Exploring an antibody interface with S100-B

The binder covers a surface of bovine S100-B where helices and neighbouring loops present aromatic and aliphatic side chains among several glutamates. It is an antibody Fv, with a heavy chain (HC) and a light chain (LC), each numbered sequentially rather than by an antibody scheme.

Target sequence: SELEKAVVALIDVFHQYSGREGDKHKLKKSELKELINNELSHFLEEIKEQEVVDKVMETLDSDGDGECDFQEFMAFVAMITTACHEFFEHE

Starting design: VH: EVQLVQSGAEVKKPGESLKISCKGSGYDFTHYLIGWVRQMPGKGLEWMGYIHPAYDATRYSEKFKVQVTISADKSISTAYLQWSSLKASDTAMYYCARGSFLLLPGIINSVWGQGTLVTVSS VL: DIVMTQTPLSLSVTPGQPASISCRSSQSLEKYKLFASLHWYLQKPGQSPQLLIYEISNRASGVPDRFSGSGSGTDFTLKISRVEAEDVGVYYCMQETPVSDTFGQGTKVEIK

Modelled complex:
Amino acid sequence: SELEKAVVALIDVFHQYSGREGDKHKLKKSELKELINNELSHFLEEIKEQEVVDKVMETLDSDGDGECDFQEFMAFVAMITTACHEFFEHE
Amino acid sequence: EVQLVQSGAEVKKPGESLKISCKGSGYDFTHYLIGWVRQMPGKGLEWMGYIHPAYDATRYSEKFKVQVTISADKSISTAYLQWSSLKASDTAMYYCARGSFLLLPGIINSVWGQGTLVTVSS
Amino acid sequence: DIVMTQTPLSLSVTPGQPASISCRSSQSLEKYKLFASLHWYLQKPGQSPQLLIYEISNRASGVPDRFSGSGSGTDFTLKISRVEAEDVGVYYCMQETPVSDTFGQGTKVEIK
Repeated sequence: SELEKAVVALIDVFHQYSGREGDKHKLKKSELKELINNELSHFLEEIKEQEVVDKVMETLDSDGDGECDFQEFMAFVAMITTACHEFFEHE
Repeated sequence: EVQLVQSGAEVKKPGESLKISCKGSGYDFTHYLIGWVRQMPGKGLEWMGYIHPAYDATRYSEKFKVQVTISADKSISTAYLQWSSLKASDTAMYYCARGSFLLLPGIINSVWGQGTLVTVSS
Repeated sequence: DIVMTQTPLSLSVTPGQPASISCRSSQSLEKYKLFASLHWYLQKPGQSPQLLIYEISNRASGVPDRFSGSGSGTDFTLKISRVEAEDVGVYYCMQETPVSDTFGQGTKVEIK
């Protein structure tokens, strides 16, 4: 189904970027930056400055280990999806 | 250099139609919102609405929802604000401004056009 | 729509004295977390609005350190530690969320 395809796509994208370095089950700051810049370019402005990457990771990293696990990534996707839903909802 | 250049001042009569423009340059036009802001003579700034050019998606302030149409032509990097029938109360300065769709912390994207003065009088 | 309420609407200040402007939102901006912020603009006579403070407390490039911003939730404040002649104009707070940008009514700052 379309919903199942979407779920698989989210998983695939996460692993596409998390699988590059170190812990392949988590996104490092550099991997998160690349994911945002390559996959979310029309929703989120391109990240160029390290300060921006640091602030985004700080917001997402609930356990304070400096990396973003899949659950934290899904929370980010939920924030984006909710904001998009509210924007595109006509009144 | 990121710039928003607006069309020139307009003098119109009540009941006439009008379409004013805002051309973006120096950036990827489809990656940012264009918002429109009204400032009536001697009054404050009022947000009118946004368009996201990549999706042709619009969002309007409740006050302006049925009074104006916001559109864009991404092939020429231009956003528009349009009235089908002007009223004297539409006399104001109109600014376009670039915004981020989902703003990330630490990003500064405040870019404004020079303004278009619209005067509607008999 | 989120309503932004500024107080005072007009402020007459002796040069060298401090000034403070309050801005309150009808809804907490913390609801939108990462994607919401509060900014301050200054509009000098005959000019487009210019960014003064972004993300509550960060000064835009070229903005003197006598300007400072603070606040959270629904209550935000802009302070000018020592008002100078070049600071005259109308100050606006502006909230930015995924659904709208809205401005406060503006605070006109004049030199007494």

All structures here are predicted, and every change in binding is computed from them rather than measured. Each mutant is made from the running best, initially the starting design, and compared with it.

What does HC H52S, in CDR-H2, do to the design?

Prediction: The mutant is expected to be a weaker binder. HC His52 hydrogen-bonds to the backbone of target His42, and with serine the complex cannot be placed reliably. Serine may be too short to replace the ring.

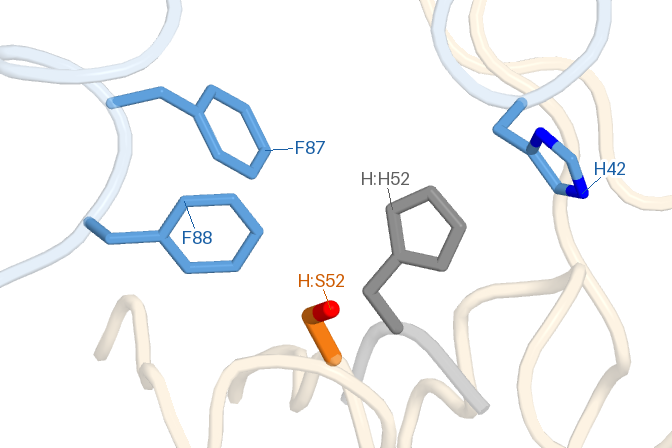
HC H52S, with the old side chain in gray, the new one in orange, and target His42, Phe87 and Phe88 in blue. The close-ups each come from a single predicted structure, whose polar contacts are dashed; the discussion ignores those that don't recur across predictions.

How does a large aromatic side chain fare in CDR-H3, with HC S110Y?

Prediction: It is predicted to be slightly helpful and joins the running best. Neither residue holds a lasting target contact. Elsewhere, HC Ala54 meets target His42 and HC Arg59 hydrogen-bonds to the backbone of target Phe87, suggesting an indirect effect.

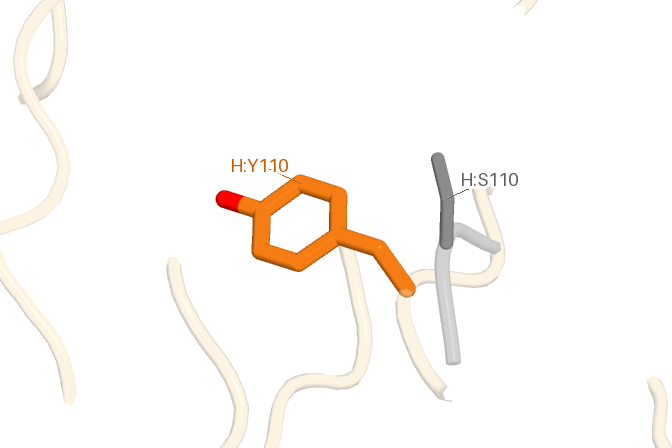
HC S110Y, with no target residue near enough to draw.

What happens when HC G106I gives a CDR-H3 glycine a branched side chain?

Prediction: The mutation is predicted to be harmless, but is not kept. Glycine grazes target Val52 and Lys55, while isoleucine rests against Glu51 and Lys55. Losses elsewhere, including HC Tyr32's packing with target Glu45, may offset the gain.

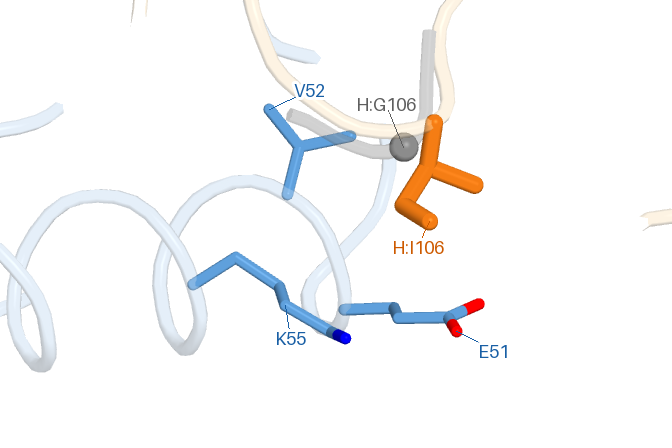
HC G106I beside target Glu51, Val52 and Lys55.

What follows from HC H31K in CDR-H1?

Prediction: This is a slightly better predicted binder and becomes the running best. Histidine lies against target Ser41 and His42, hydrogen-bonding to the latter, whereas lysine only brushes them. The benefit may arise elsewhere: HC His52 and Phe101 gain contact with target Phe87 and Phe88 respectively, and LC Glu55 forms a salt bridge with target Lys55.

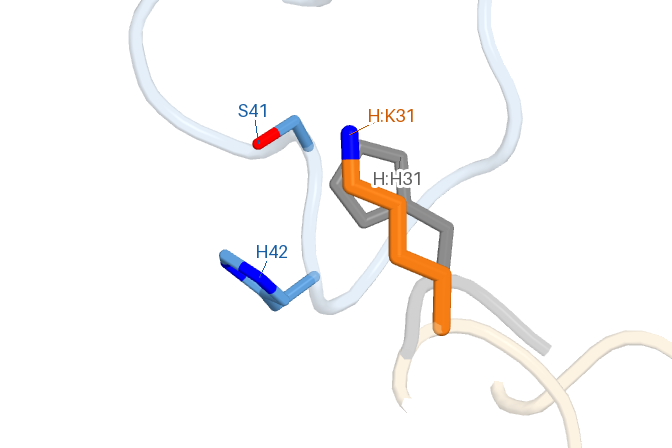
HC H31K with target Ser41 and His42.

Does trimming a CDR-H2 threonine through HC T58A matter?

Prediction: The mutation is predicted to be harmful. Threonine only skims target Glu91, yet the alanine mutant has no dependable binding arrangement. So faint a contact does not explain the result.

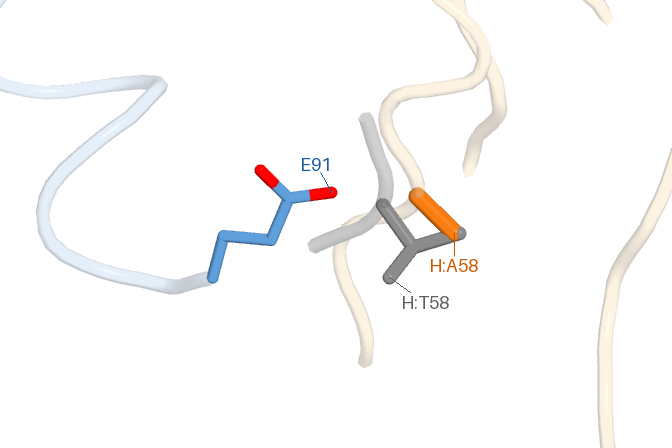
HC T58A near target Glu91.

What does a negative charge in CDR-H1, from HC T30E, do?

Prediction: The mutant is a comparable predicted binder, and the running best stays. Neither threonine nor glutamate engages the target steadily, which may be why the charge is tolerated.

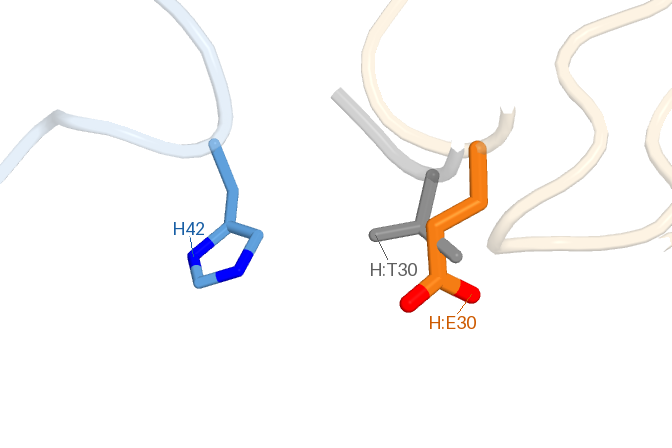
HC T30E shown with target His42.

How does HC Y32K, exchanging a CDR-H1 ring for a positive charge, turn out?

Prediction: It gives a poorer predicted binder. Tyrosine lies against target Glu45 and hydrogen-bonds to it; lysine keeps the packing and makes a salt bridge. Meanwhile, HC His52 loses target Phe87 and LC Phe35 loses target Ala83. The charge pair apparently cannot make up for the ring and these contacts.

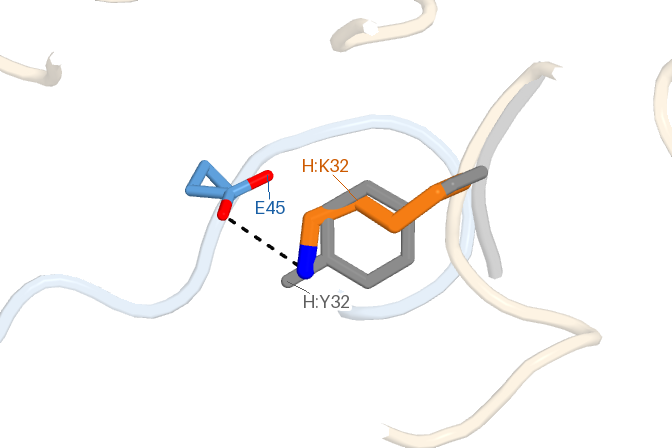
HC Y32K next to target Glu45.

What comes of a much longer side chain in CDR-H2, with HC A57R?

Prediction: The mutant is expected to be a slightly weaker binder. Alanine fits against target Phe87 and Phe88, but arginine retains only Phe88, and HC Tyr50 and Phe101 also lose contact with this pair. A small residue may let its neighbours settle around the rings.

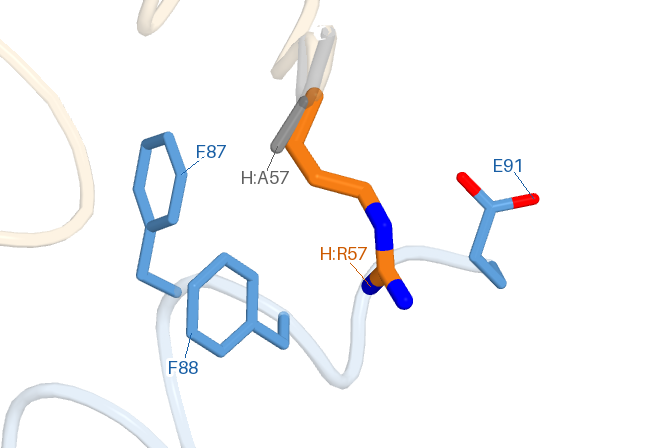
HC A57R among target Phe87, Phe88 and Glu91.

What if HC R59T removes an arginine from CDR-H2?

Prediction: This is predicted to be harmless, though it is not adopted. Arginine hydrogen-bonds to the backbone of target Glu86 and leans on Phe87 and His90. Threonine instead touches target Glu91 and bonds to the backbone at His90 and Glu91, seemingly an even trade.

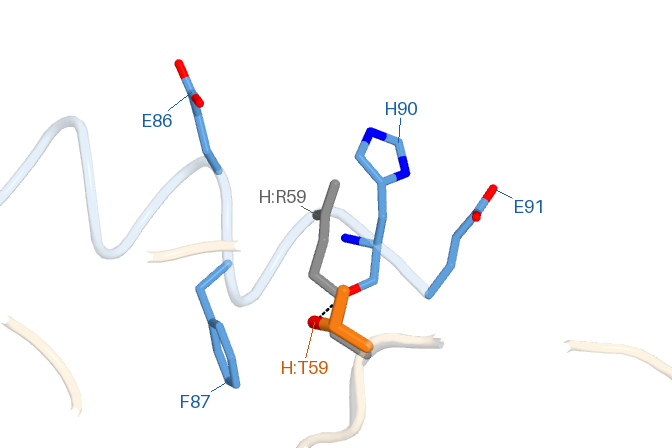
HC R59T with target Glu86, Phe87, His90 and Glu91.

And what about serine there, in HC R59S?

Prediction: The mutant is expected to bind about equally well, so arginine remains. Serine gives up the bond to target Glu86, but still meets Phe87 and hydrogen-bonds to His90. This position appears to accept several polar side chains.

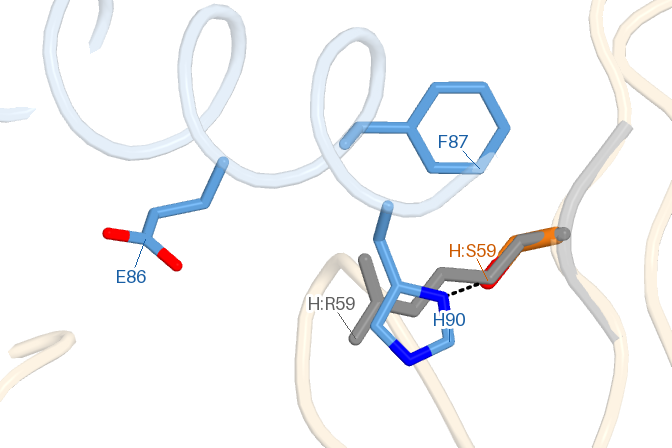
HC R59S with target Glu86, Phe87 and His90.

What is the effect of HC F101E, which puts an acid in CDR-H3?

Prediction: The result is a far poorer predicted binder. Phenylalanine nestles among target Phe43, Cys84, Phe87 and Phe88, and with glutamate no trustworthy complex emerges. The likely cause is lost aromatic packing, together with the cost of burying a charge in a nonpolar pocket.

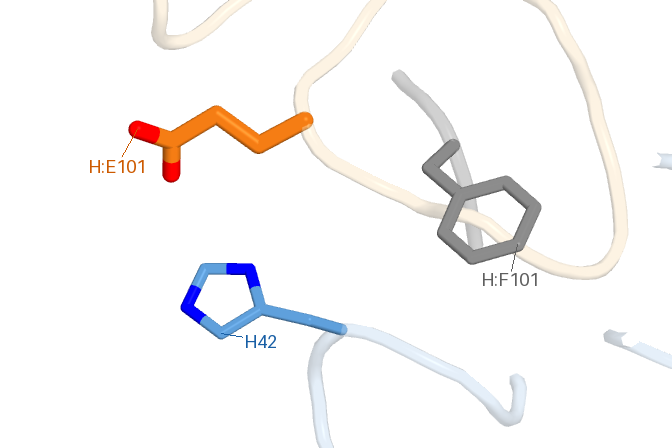
HC F101E with target His42, the old binder overlaid on the new pose.

How does CDR-H3 respond to HC I107P?

Prediction: Proline is predicted to be harmful. Isoleucine sits against target Glu45 and Val52, while the mutant's placement is uncertain. Proline restricts the backbone and lacks an amide hydrogen, so it may distort the loop.

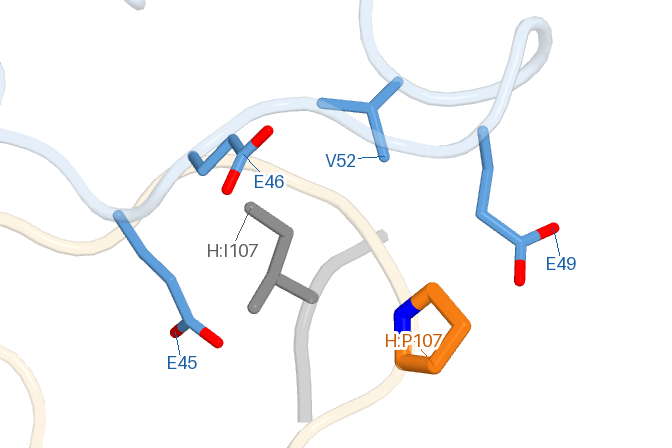
HC I107P near target Glu45, Glu46, Glu49 and Val52.

What does enlarging another CDR-H3 serine through HC S100Y bring?

Prediction: The mutant is expected to be a weaker binder. Serine scarcely reaches target Glu45, whereas tyrosine presses against it and forms a hydrogen bond. However, HC Asn109 loses its own bond to that glutamate and HC His52 leaves target Phe87, so the bulk may unsettle the surrounding fit.

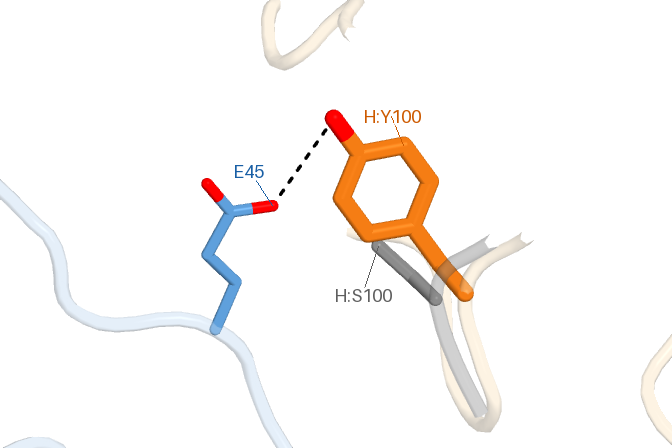
HC S100Y beside target Glu45.

Returning to the CDR-H3 isoleucine, how does HC I107K fare?

Prediction: It is predicted to be harmless, but is not carried forward. Lysine exchanges contacts with target Glu45 and Val52 for packing and a salt bridge with Glu49. Isoleucine thus seems replaceable by a residue that finds another partner without constraining the backbone.

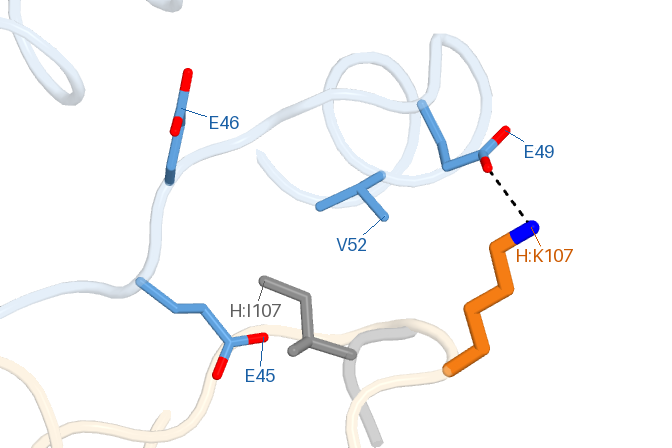
HC I107K near target Glu45, Glu46, Glu49 and Val52.

Does adding a hydroxyl in CDR-L1, with LC A36S, make a difference?

Prediction: The mutant is a similar predicted binder and is set aside. Neither residue has a persistent target contact, and shifts elsewhere appear to balance.

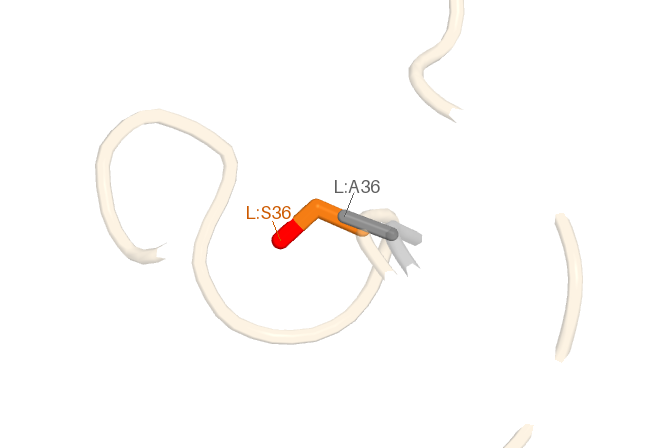
LC A36S, with no target residue within drawing range.

What happens when HC G99R replaces a CDR-H3 glycine with arginine?

Prediction: The mutant is expected to be a stronger binder and becomes the running best. Neither residue contacts the target consistently. Nearby, HC Ser100 gains a hydrogen bond to target Glu45 and HC Leu102 reaches target Ala83, although LC Glu55 loses its salt bridge to target Lys55. Replacing flexible glycine may steady a useful loop shape.

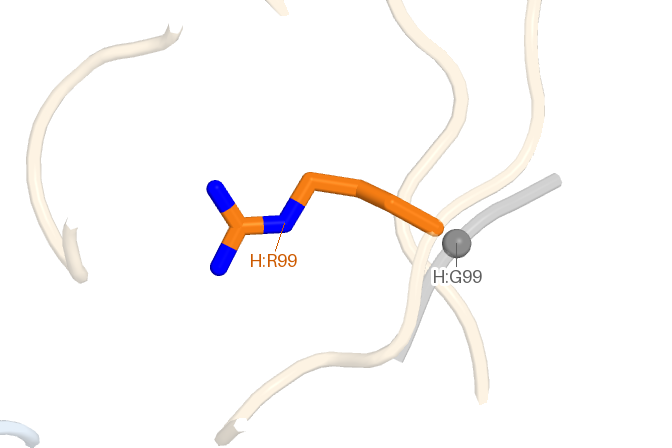
HC G99R, with no target residue close enough to show.

How does lysine compare with a CDR-H2 tyrosine, in HC Y50K?

Prediction: The mutation is predicted to be harmless, and the running best is unchanged. Both residues lie against target Phe87, with lysine's hydrocarbon stem perhaps standing in for the ring.

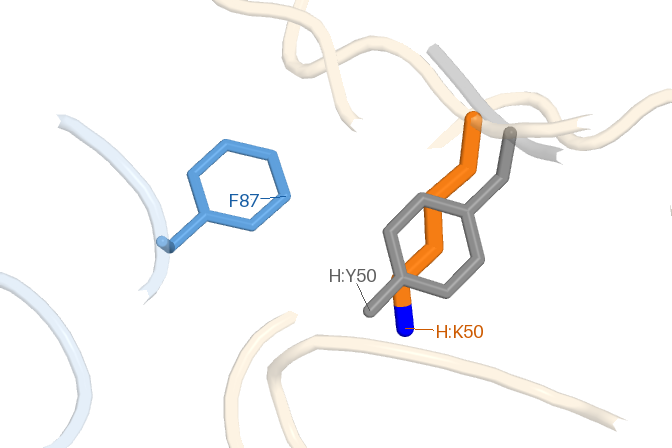
HC Y50K beside target Phe87.

The overall best design carries HC H31K, G99R and S110Y. It is a far better predicted binder than the starting design, with moderate confidence in its modelled interface.

Final design: VH: EVQLVQSGAEVKKPGESLKISCKGSGYDFTKYLIGWVRQMPGKGLEWMGYIHPAYDATRYSEKFKVQVTISADKSISTAYLQWSSLKASDTAMYYCARRSFLLLPGIINYVWGQGTLVTVSS VL: DIVMTQTPLSLSVTPGQPASISCRSSQSLEKYKLFASLHWYLQKPGQSPQLLIYEISNRASGVPDRFSGSGSGTDFTLKISRVEAEDVGVYYCMQETPVSDTFGQGTKVEIK

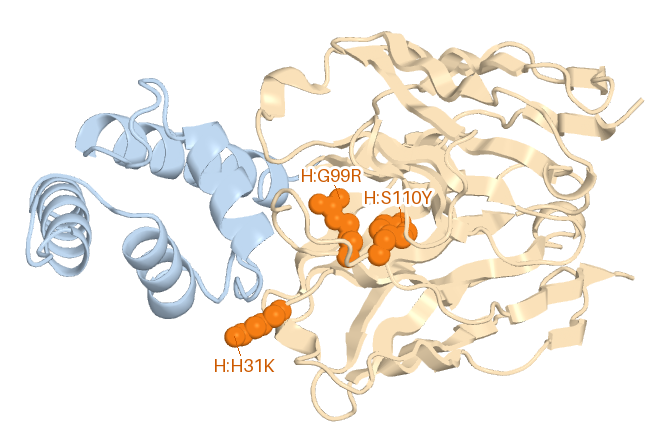
The whole final complex, with the target pale blue, the binder pale orange, and side chains that differ from the start as orange spheres.

The predictions favor a binder that covers this target's nonpolar surface with hydrophobic side chains. An aromatic residue suits the place of HC Phe101, among target Phe43, Cys84, Phe87 and Phe88. HC Leu102 and Leu104 and LC Leu34 and Phe35 extend the cover across target Leu44, Ile47, Phe76, Met79 and Ile80, although no mutant tests them. Beside target Phe87 and Phe88, HC His52 is preferred to serine and the small HC Ala57 slightly to arginine.

At the polar edge, target Glu45 takes hydrogen bonds from HC Tyr32, Ser100 and Asn109, while target Glu86 pairs with LC Lys31 and Tyr32. HC positions 50, 59 and 107 allow some variety, and the favored HC Lys31, Arg99 and Tyr110 seem to act mostly indirectly. The predictions argue against an acid at HC position 101, proline at 107, alanine at 58, lysine at 32 and tyrosine at 100. Those last two show that a new salt bridge or hydrogen bond can accompany weaker predicted binding, so each local gain needs weighing against the rest of the interface.